Biochemist: How does this 85-residue minibinder sit on its target, a halobacterial output domain-containing protein from Halodesulfurarchaeum?

The target sequence, possibly a single domain, is: MVSVGDMQMIEPDGPYAEMMTQLVDATEDELRLVFQYDSESVDISFLREDLLSEDMVPRVDELHSRSKIIETSPTEDTESNYGELEANISVYEDTFVLQFIGQEGDGMVAVADRDGGGLVRKVF

The starting design is: SRREFIRREFEKVREERDRFAREGRPGHAAVYGKAVELYEELKADPRITARQAVRRLAAAMRRHGVKMTLRILYILELLVEVAEQ

Predicted starting complex, target first:
């Protein structure tokens, strides 16, 4: 049986390639979606095959917009106390969304299920 | 109808293929052309599965170094819809 991984075998590149490879390896069956982005565009590196039957374009578009909002959300006072925001994790009932924030309006987003033995389940 | 909507969407994909070719972007033209080919094959042969269509387009993308944009995701989801009809 050919796995969902066949479609995601487009070789990742750019500043997040190694991190993306490590993330895919660590979250296998739990991973739904991974994309890199900048202010204008999205580059999808992984999409679990069962999601292709769903209306994913607006969902990815919304995540992209949300990611840009989150990276500018800390106040000057917050950043003075804690440093610049480098990542964000949003934990929902059935999923989690992990965002790595780049230095020039770029970043990476991963979405995964909570019910497996994935990265977020090991912490929470 | 939904079938007519999808047909018109693939006419747009065909036009985009031709535009990429004229603009000197043969990799993108090849991938969009593959999407049009898959659409026609899926209509003619109900034994081709959504999984097979996805794998074939993904292979073309890998071969030509074309990244999955939101536009290509949209095209893929239309192909899956055709395959599941």
């Amino acid at each position: 049986m050919v796995s969902v991984g066949d479609m995601q075998m487009i070789e990742p590149d750019g500043p997040y390639a190694e991190m993306m490879t490590q993330l895919v390896d660590a979250t296998e069956d739990e991973l739904r979606l991974v994309f890199q982005y900048d202010s204008e565009s999205v580059d999808i590196s992984f999409l679990r095959e069962d999601l292709l039957s769903e209306d994913m374009v607006p969902r990815v578009d919304e995540l992209h917009s949300r990611s840009k909002i989150i990276e500018t959300s800390p106040t000057e006072d917050t950043e003075s106390n804690y440093g610049e925001l480098e990542a964000n994790i949003s934990v929902y009932e059935d999923t989690f969304v992990l965002q790595f924030i780049g230095q020039e309006g770029d970043g990476m987003v991963a979405v995964a299920d909570r019910d497996g033995g994935g990265l977020v389940r090991k912490v929470f | 109808s939904r079938r007519e909507f999808i047909r018109r969407e693939f006419e747009k994909v065909r036009e985009e293929r031709d535009r990429f070719a004229r603009e000197g972007r043969p990799g993108h033209a090849a991938v969009y052309g593959k999407a049009v080919e898959l659409y026609e094959e899926l209509k003619a042969d109900p034994r081709i599965t959504a999984r097979q269509a996805v794998r074939r387009l993904a292979a073309a993308m890998r071969r030509h170094g074309v990244k999955m944009t939101l536009r290509i995701l949209y095209i893929l989801e239309l192909l899956v819809e055709v395959a599941e009809q």

Structural biologist: It uses helices 3 and 4 and the loop between them. In that loop, M68 forms a backbone-to-backbone hydrogen bond with target I44. Binder L70 and L73 cover a patch including target V42, I44, M56 and V60, while binder V54, L76 and V80 gather around target L52. Binder R51 makes a salt bridge with target E49, and binder E77 lies near target D55. All structures and binding changes here are computed, not measured, and reflect how a model judges each variant's predicted interface.

Biochemist: What happens to affinity when R55Y and Y74F are introduced into the binder?

Structural biologist: Predicted affinity falls sharply. R55 and Y74 only graze target D6 and V57, respectively, yet the variant has no reliable pose. Such light contacts don't explain the loss.

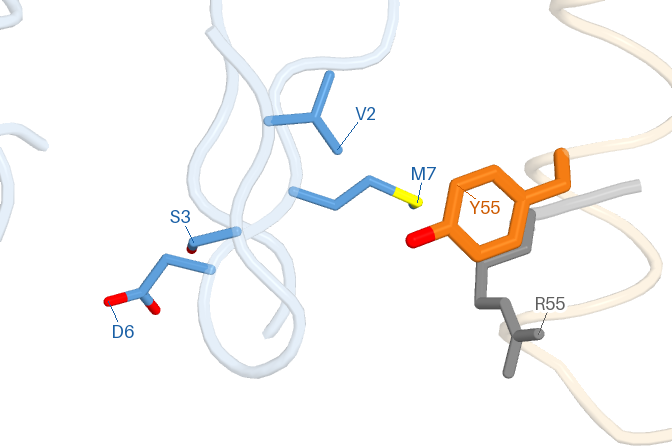
R55Y is shown near target S3, D6 and M7, with the old side chain gray, the new one orange and target residues blue. Throughout, dashed lines are the polar contacts of just the one model drawn; the text follows the consensus of the predictions, so the two can differ.

Biochemist: How do Q52E and R62E affect affinity?

Structural biologist: Computed affinity decreases. Position 52 has no lasting contact either way, but R62 rests against target M9 and glutamate does not. Binder L70 and E77 also lose target D61 and L52, respectively. Position 62 is the likelier cause, though it isn't isolated.

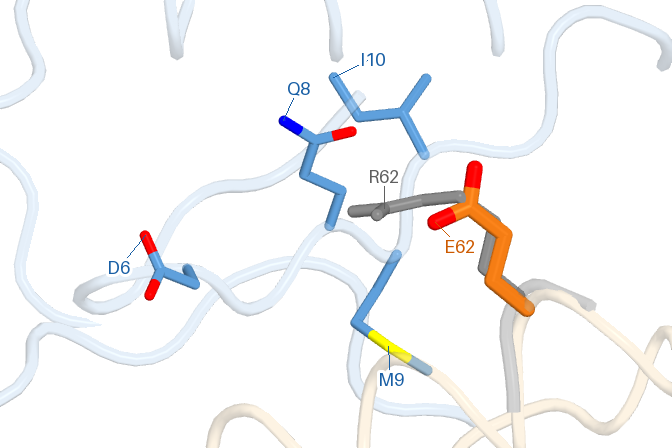
R62E is shown with target Q8, M9 and I10.

Biochemist: Is binding worse or better with V66I, L76E and E77V?

Structural biologist: Worse, in the prediction, and the pose changes. Position 66 loses its faint touch on target I10. E76 gives up target L52 and only brushes target M7, while V77 moves to target I10 and P12. A carboxylate plausibly suits the nonpolar L52 surface poorly, but any of these swaps could contribute.

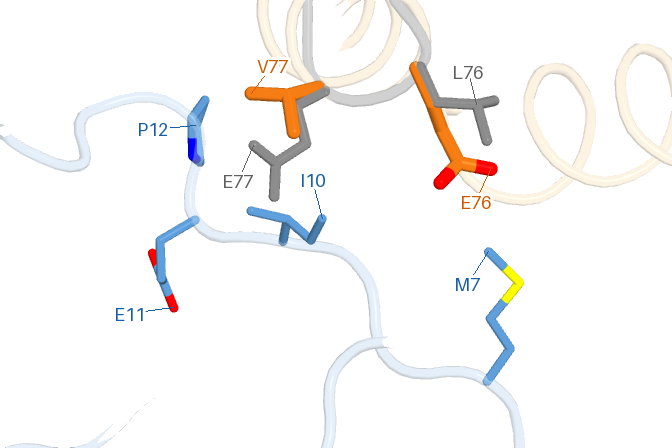
E77V and L76E are shown with target M7, I10 and P12, with the old binder laid onto the new pose.

Biochemist: What happens with R51H alone?

Structural biologist: Modelled affinity holds about steady. Histidine replaces the salt bridge to target E49 with a hydrogen bond and packing, apparently an even trade here. The starting design remains the incumbent, the best so far, on which each variant is built.

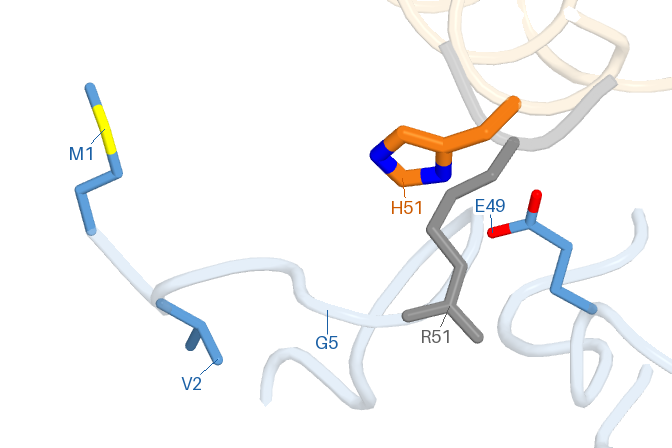
R51H is shown with target G5 and E49.

Biochemist: Evaluate M61Y, V66W and E77N together.

Structural biologist: Expected affinity decreases greatly, and no dependable pose emerges. In the incumbent, M61 lies against target I10, V66 skims it, and E77 hydrogen-bonds to the backbone of target M56. Two bulky rings may crowd the I10 region, though the asparagine could matter too.

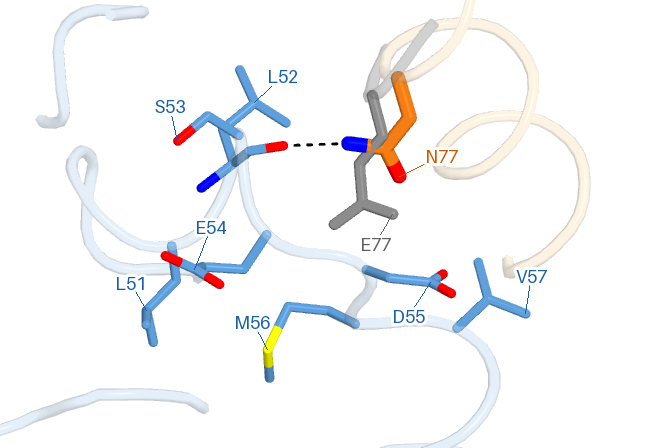
E77N is shown with target L52, D55 and M56.

Biochemist: Is binding worse or better with Y74H and E77H?

Structural biologist: Better, as modelled, so both swaps enter the incumbent. Position 74 still just grazes target V57. H77 hydrogen-bonds to the backbone of target E54 and lies against target E54 and D55. Removing a negative charge beside D55 while keeping a hydrogen bond probably helps, although the swaps aren't separated.

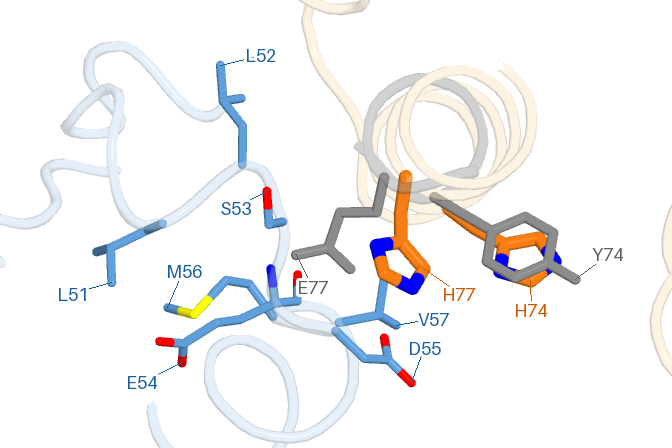
E77H and Y74H are shown with target E54, D55 and V57.

Biochemist: What do K67M and E84D do to affinity?

Structural biologist: It is predicted to fall steeply. Residue 67 leaves target D43 for target I10, and the shorter D84 loses the hydrogen bond to target S53. Binder R62 and M68 gain contacts, but L70 and V80 lose target D61 and L52, respectively. Lysine may suit the acidic D43 neighbourhood better than methionine does.

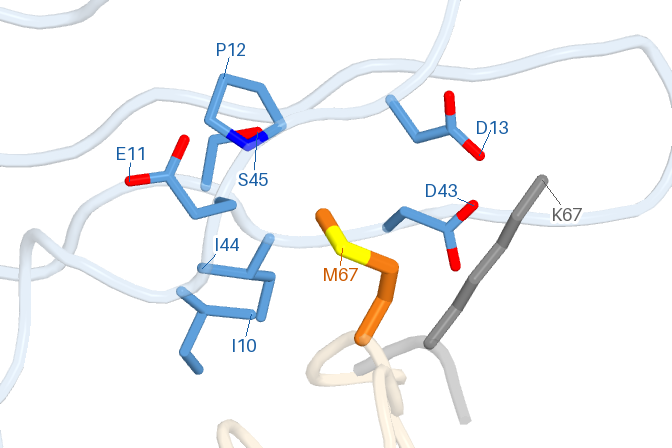
K67M is shown with target I10, D43 and I44.

Biochemist: What is the effect of R51H, H64Y and M68F?

Structural biologist: Computed affinity increases, and all three are carried forward. H51 hydrogen-bonds to target E49 in place of the salt bridge, and position 64 has no stable contact before or after. F68 keeps the packing and backbone pairing with target I44 and adds a backbone hydrogen bond to target D43. The ring may seat the loop better, but it can't take sole credit.

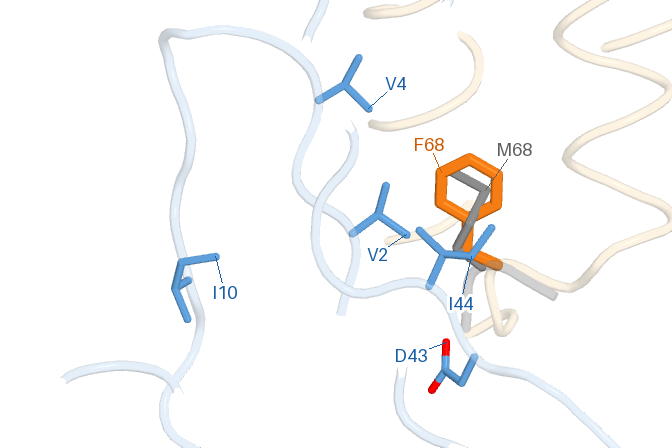
M68F is shown with target D43 and I44.

Biochemist: Is binding worse or better with V54M, F68V and L70D?

Structural biologist: Far worse, by prediction, with no trustworthy placement. The incumbent's V54 meets target L52, F68 meets target I44, and L70 meets target V42, V60 and D61. Aspartate at 70 would put a negative charge against two valines and another aspartate, a likely penalty.

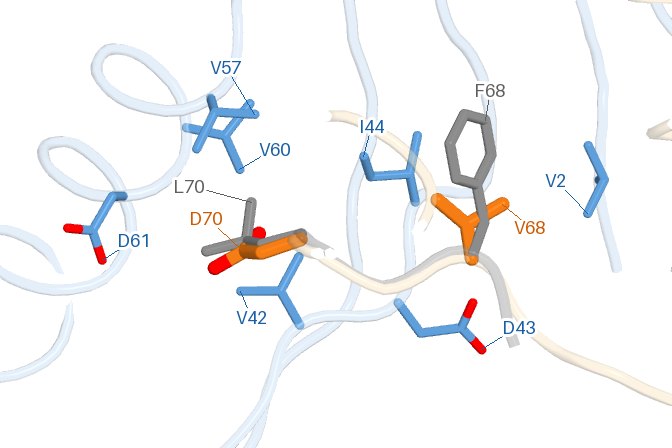
F68V and L70D are shown with target V42, I44, V60 and D61, with the variant laid onto the earlier pose.

Biochemist: What happens when F68P and H77E are introduced?

Structural biologist: Predicted affinity drops heavily, and the pose is uncertain. Proline lacks an amide hydrogen and constrains the backbone, which could disrupt pairing with target I44. Glutamate would also return a negative charge to where H77 meets target E54 and D55.

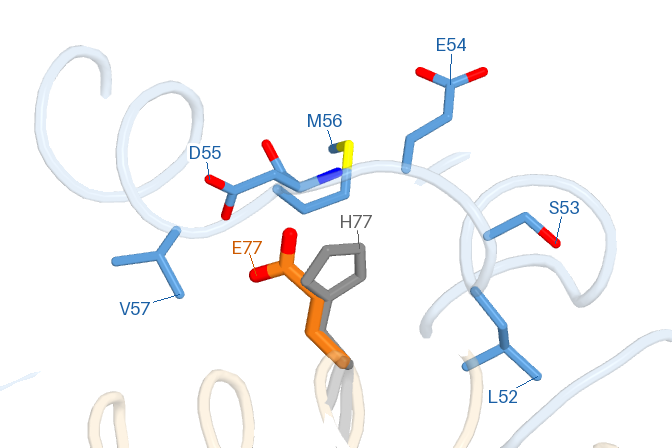
H77E is shown with target E54 and D55, with the variant laid onto the earlier pose.

Biochemist: Evaluate A58R with F68L.

Structural biologist: Modelled affinity decreases. Position 58 makes no consistent contact in either form. L68 keeps its hold on target I44 and reaches target M7, but loses the backbone bond to target D43, even as binder K67 gains a salt bridge there. These mixed changes don't clearly explain the result.

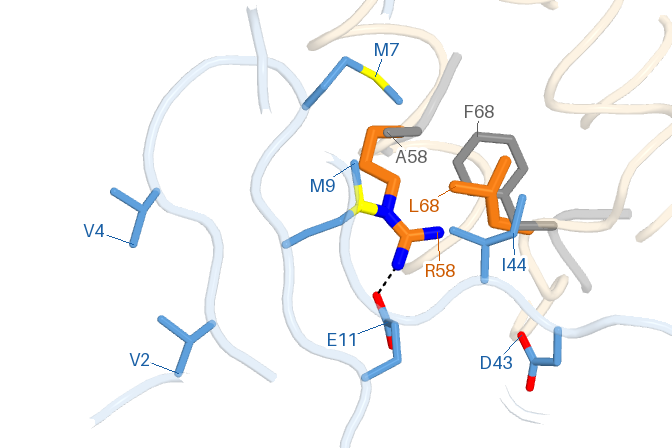
F68L and A58R are shown with target M7, D43 and I44.

Biochemist: Is binding worse or better with H28D?

Structural biologist: Better, the model predicts, and D28 joins the incumbent. This helix 2 position has no steady contact with the target before or after. Elsewhere, binder V54 gains target E49, and binder F68 gains target M9 and L47. The effect looks indirect, perhaps a small resettling of the binder, but the contacts don't reveal how it arises.

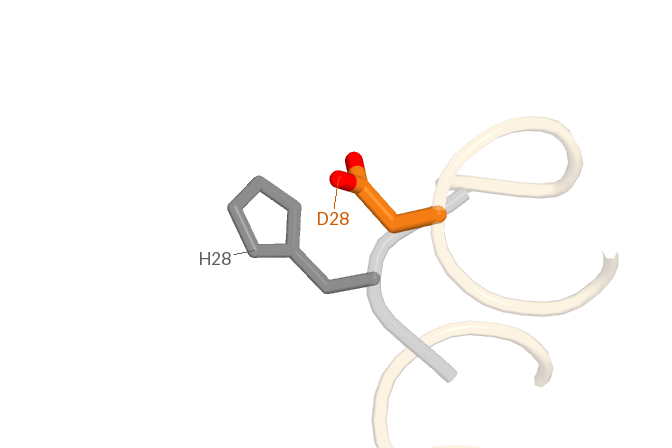
H28D is shown with no target residue close enough to draw.

Biochemist: What happens to affinity with H51R?

Structural biologist: It falls in the prediction. Arginine regains the salt bridge to target E49 in place of histidine's hydrogen bond and packing, but V54 loses target E49 and F68 loses target L47. These two residues were about equal in the starting design, so histidine's advantage seems to depend on the swaps adopted since.

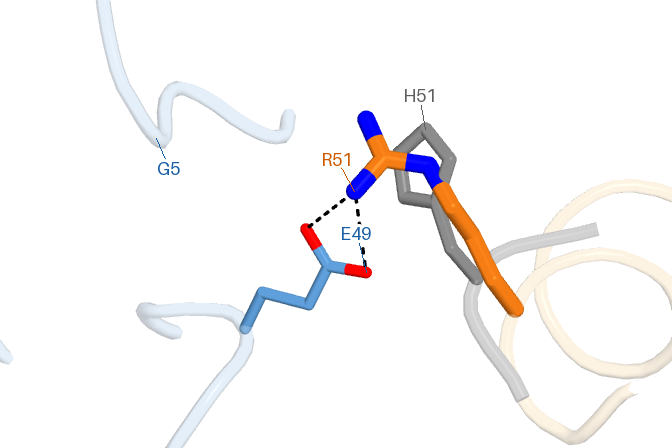
H51R is shown with target G5 and E49.

Biochemist: How do T69S and L70G affect affinity?

Structural biologist: Expected affinity decreases sharply, and the model can't place the binder with confidence. T69 only skims target V42 and I44, whereas L70 rests on target V42 and V60. Glycine removes that nonpolar side chain and may also loosen helix 4, making it the stronger suspect.

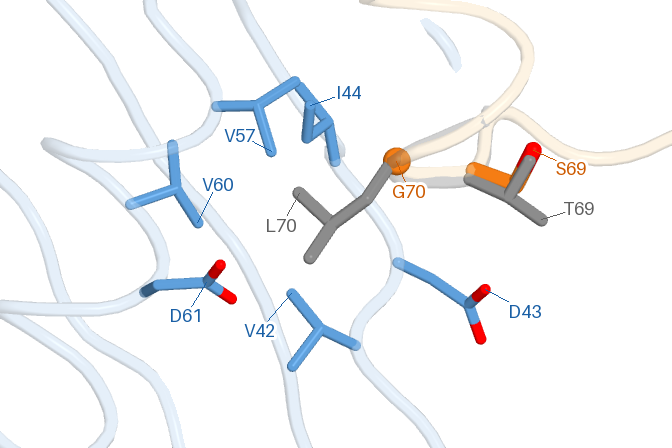
L70G and T69S are shown with target V42, I44 and V60, with the variant laid onto the earlier pose.

Biochemist: Is binding worse or better with K67R and F68Y?

Structural biologist: Much worse, as computed. R67 adds a salt bridge to target D43. Y68 keeps target M7 and I44 but loses target M9 and L47, and binder V54 and R62 lose packing too. The hydroxyl may fit this nonpolar site poorly, though the arginine could share the blame.

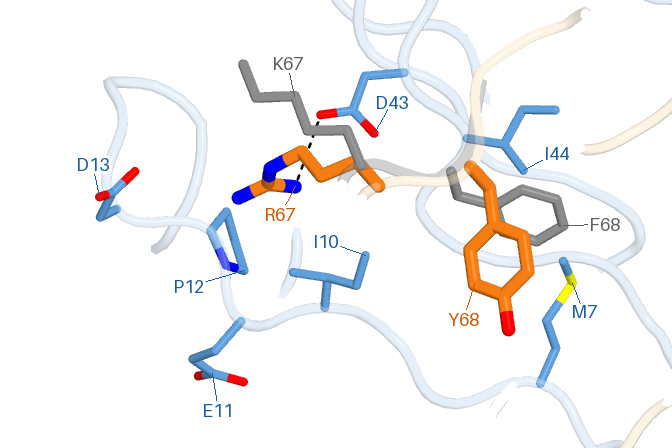
F68Y and K67R are shown with target M7, D43 and I44.

Biochemist: What happens with R62K, F68D and L76M?

Structural biologist: Predicted affinity plunges, leaving no convincing pose. In the incumbent, R62 hydrogen-bonds to the backbone of target Q8, L76 touches target M7 and L52, and F68 nestles among target M7, M9, I44 and L47. Aspartate in that greasy site is the likeliest problem, but it isn't isolated.

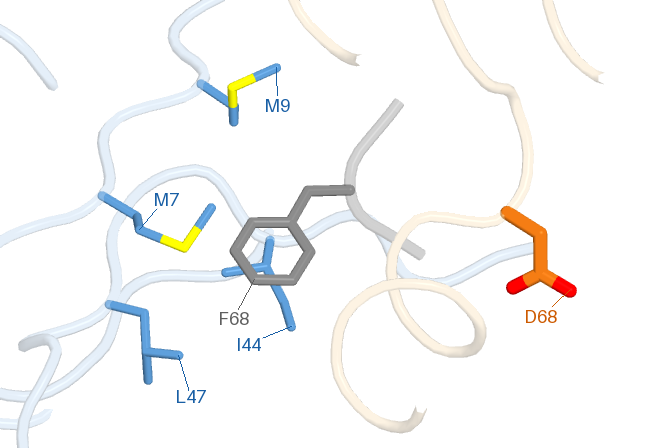
F68D is shown with target M7, M9, I44 and L47, with the variant laid onto the earlier pose.

Biochemist: Which design comes out best overall?

Structural biologist: The one carrying H28D, R51H, H64Y, M68F, Y74H and E77H. It is predicted to bind far better than the start, with a confidently modelled interface.

Its sequence is: SRREFIRREFEKVREERDRFAREGRPGDAAVYGKAVELYEELKADPRITAHQAVRRLAAAMRRYGVKFTLRILHILHLLVEVAEQ

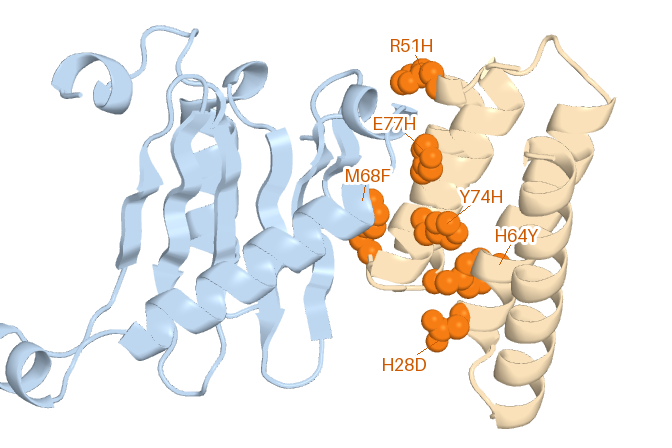
The whole final complex is shown with the target pale blue, the binder pale orange and side chains that differ from the start as orange spheres.

Biochemist: So what does this target want from a binder?

Structural biologist: The predictions favor a nonpolar centre with polar edges. Phenylalanine at binder position 68 covers target M7, M9, I44 and L47 while its backbone pairs with I44. Aliphatic side chains carry much of the rest: L70 against target V42 and V60, L73 against target I44, M56 and V57, and V54, L76 and V80 around target L52.

At the edges, they favor histidine at 51 beside target E49, histidine at 77 beside target E54 and D55, arginine at 62 by target Q8 and M9, and lysine at 67 by target D43. Aspartate at 28 appears to help from outside the interface.

They argue against acidic residues at 62, 68, 70, 76 and 77, glycine at 70, and trading F68 for something smaller or more polar, though these warnings come from combined swaps. An added salt bridge is no guarantee either: variants that gain one while losing nonpolar packing are predicted to bind less well.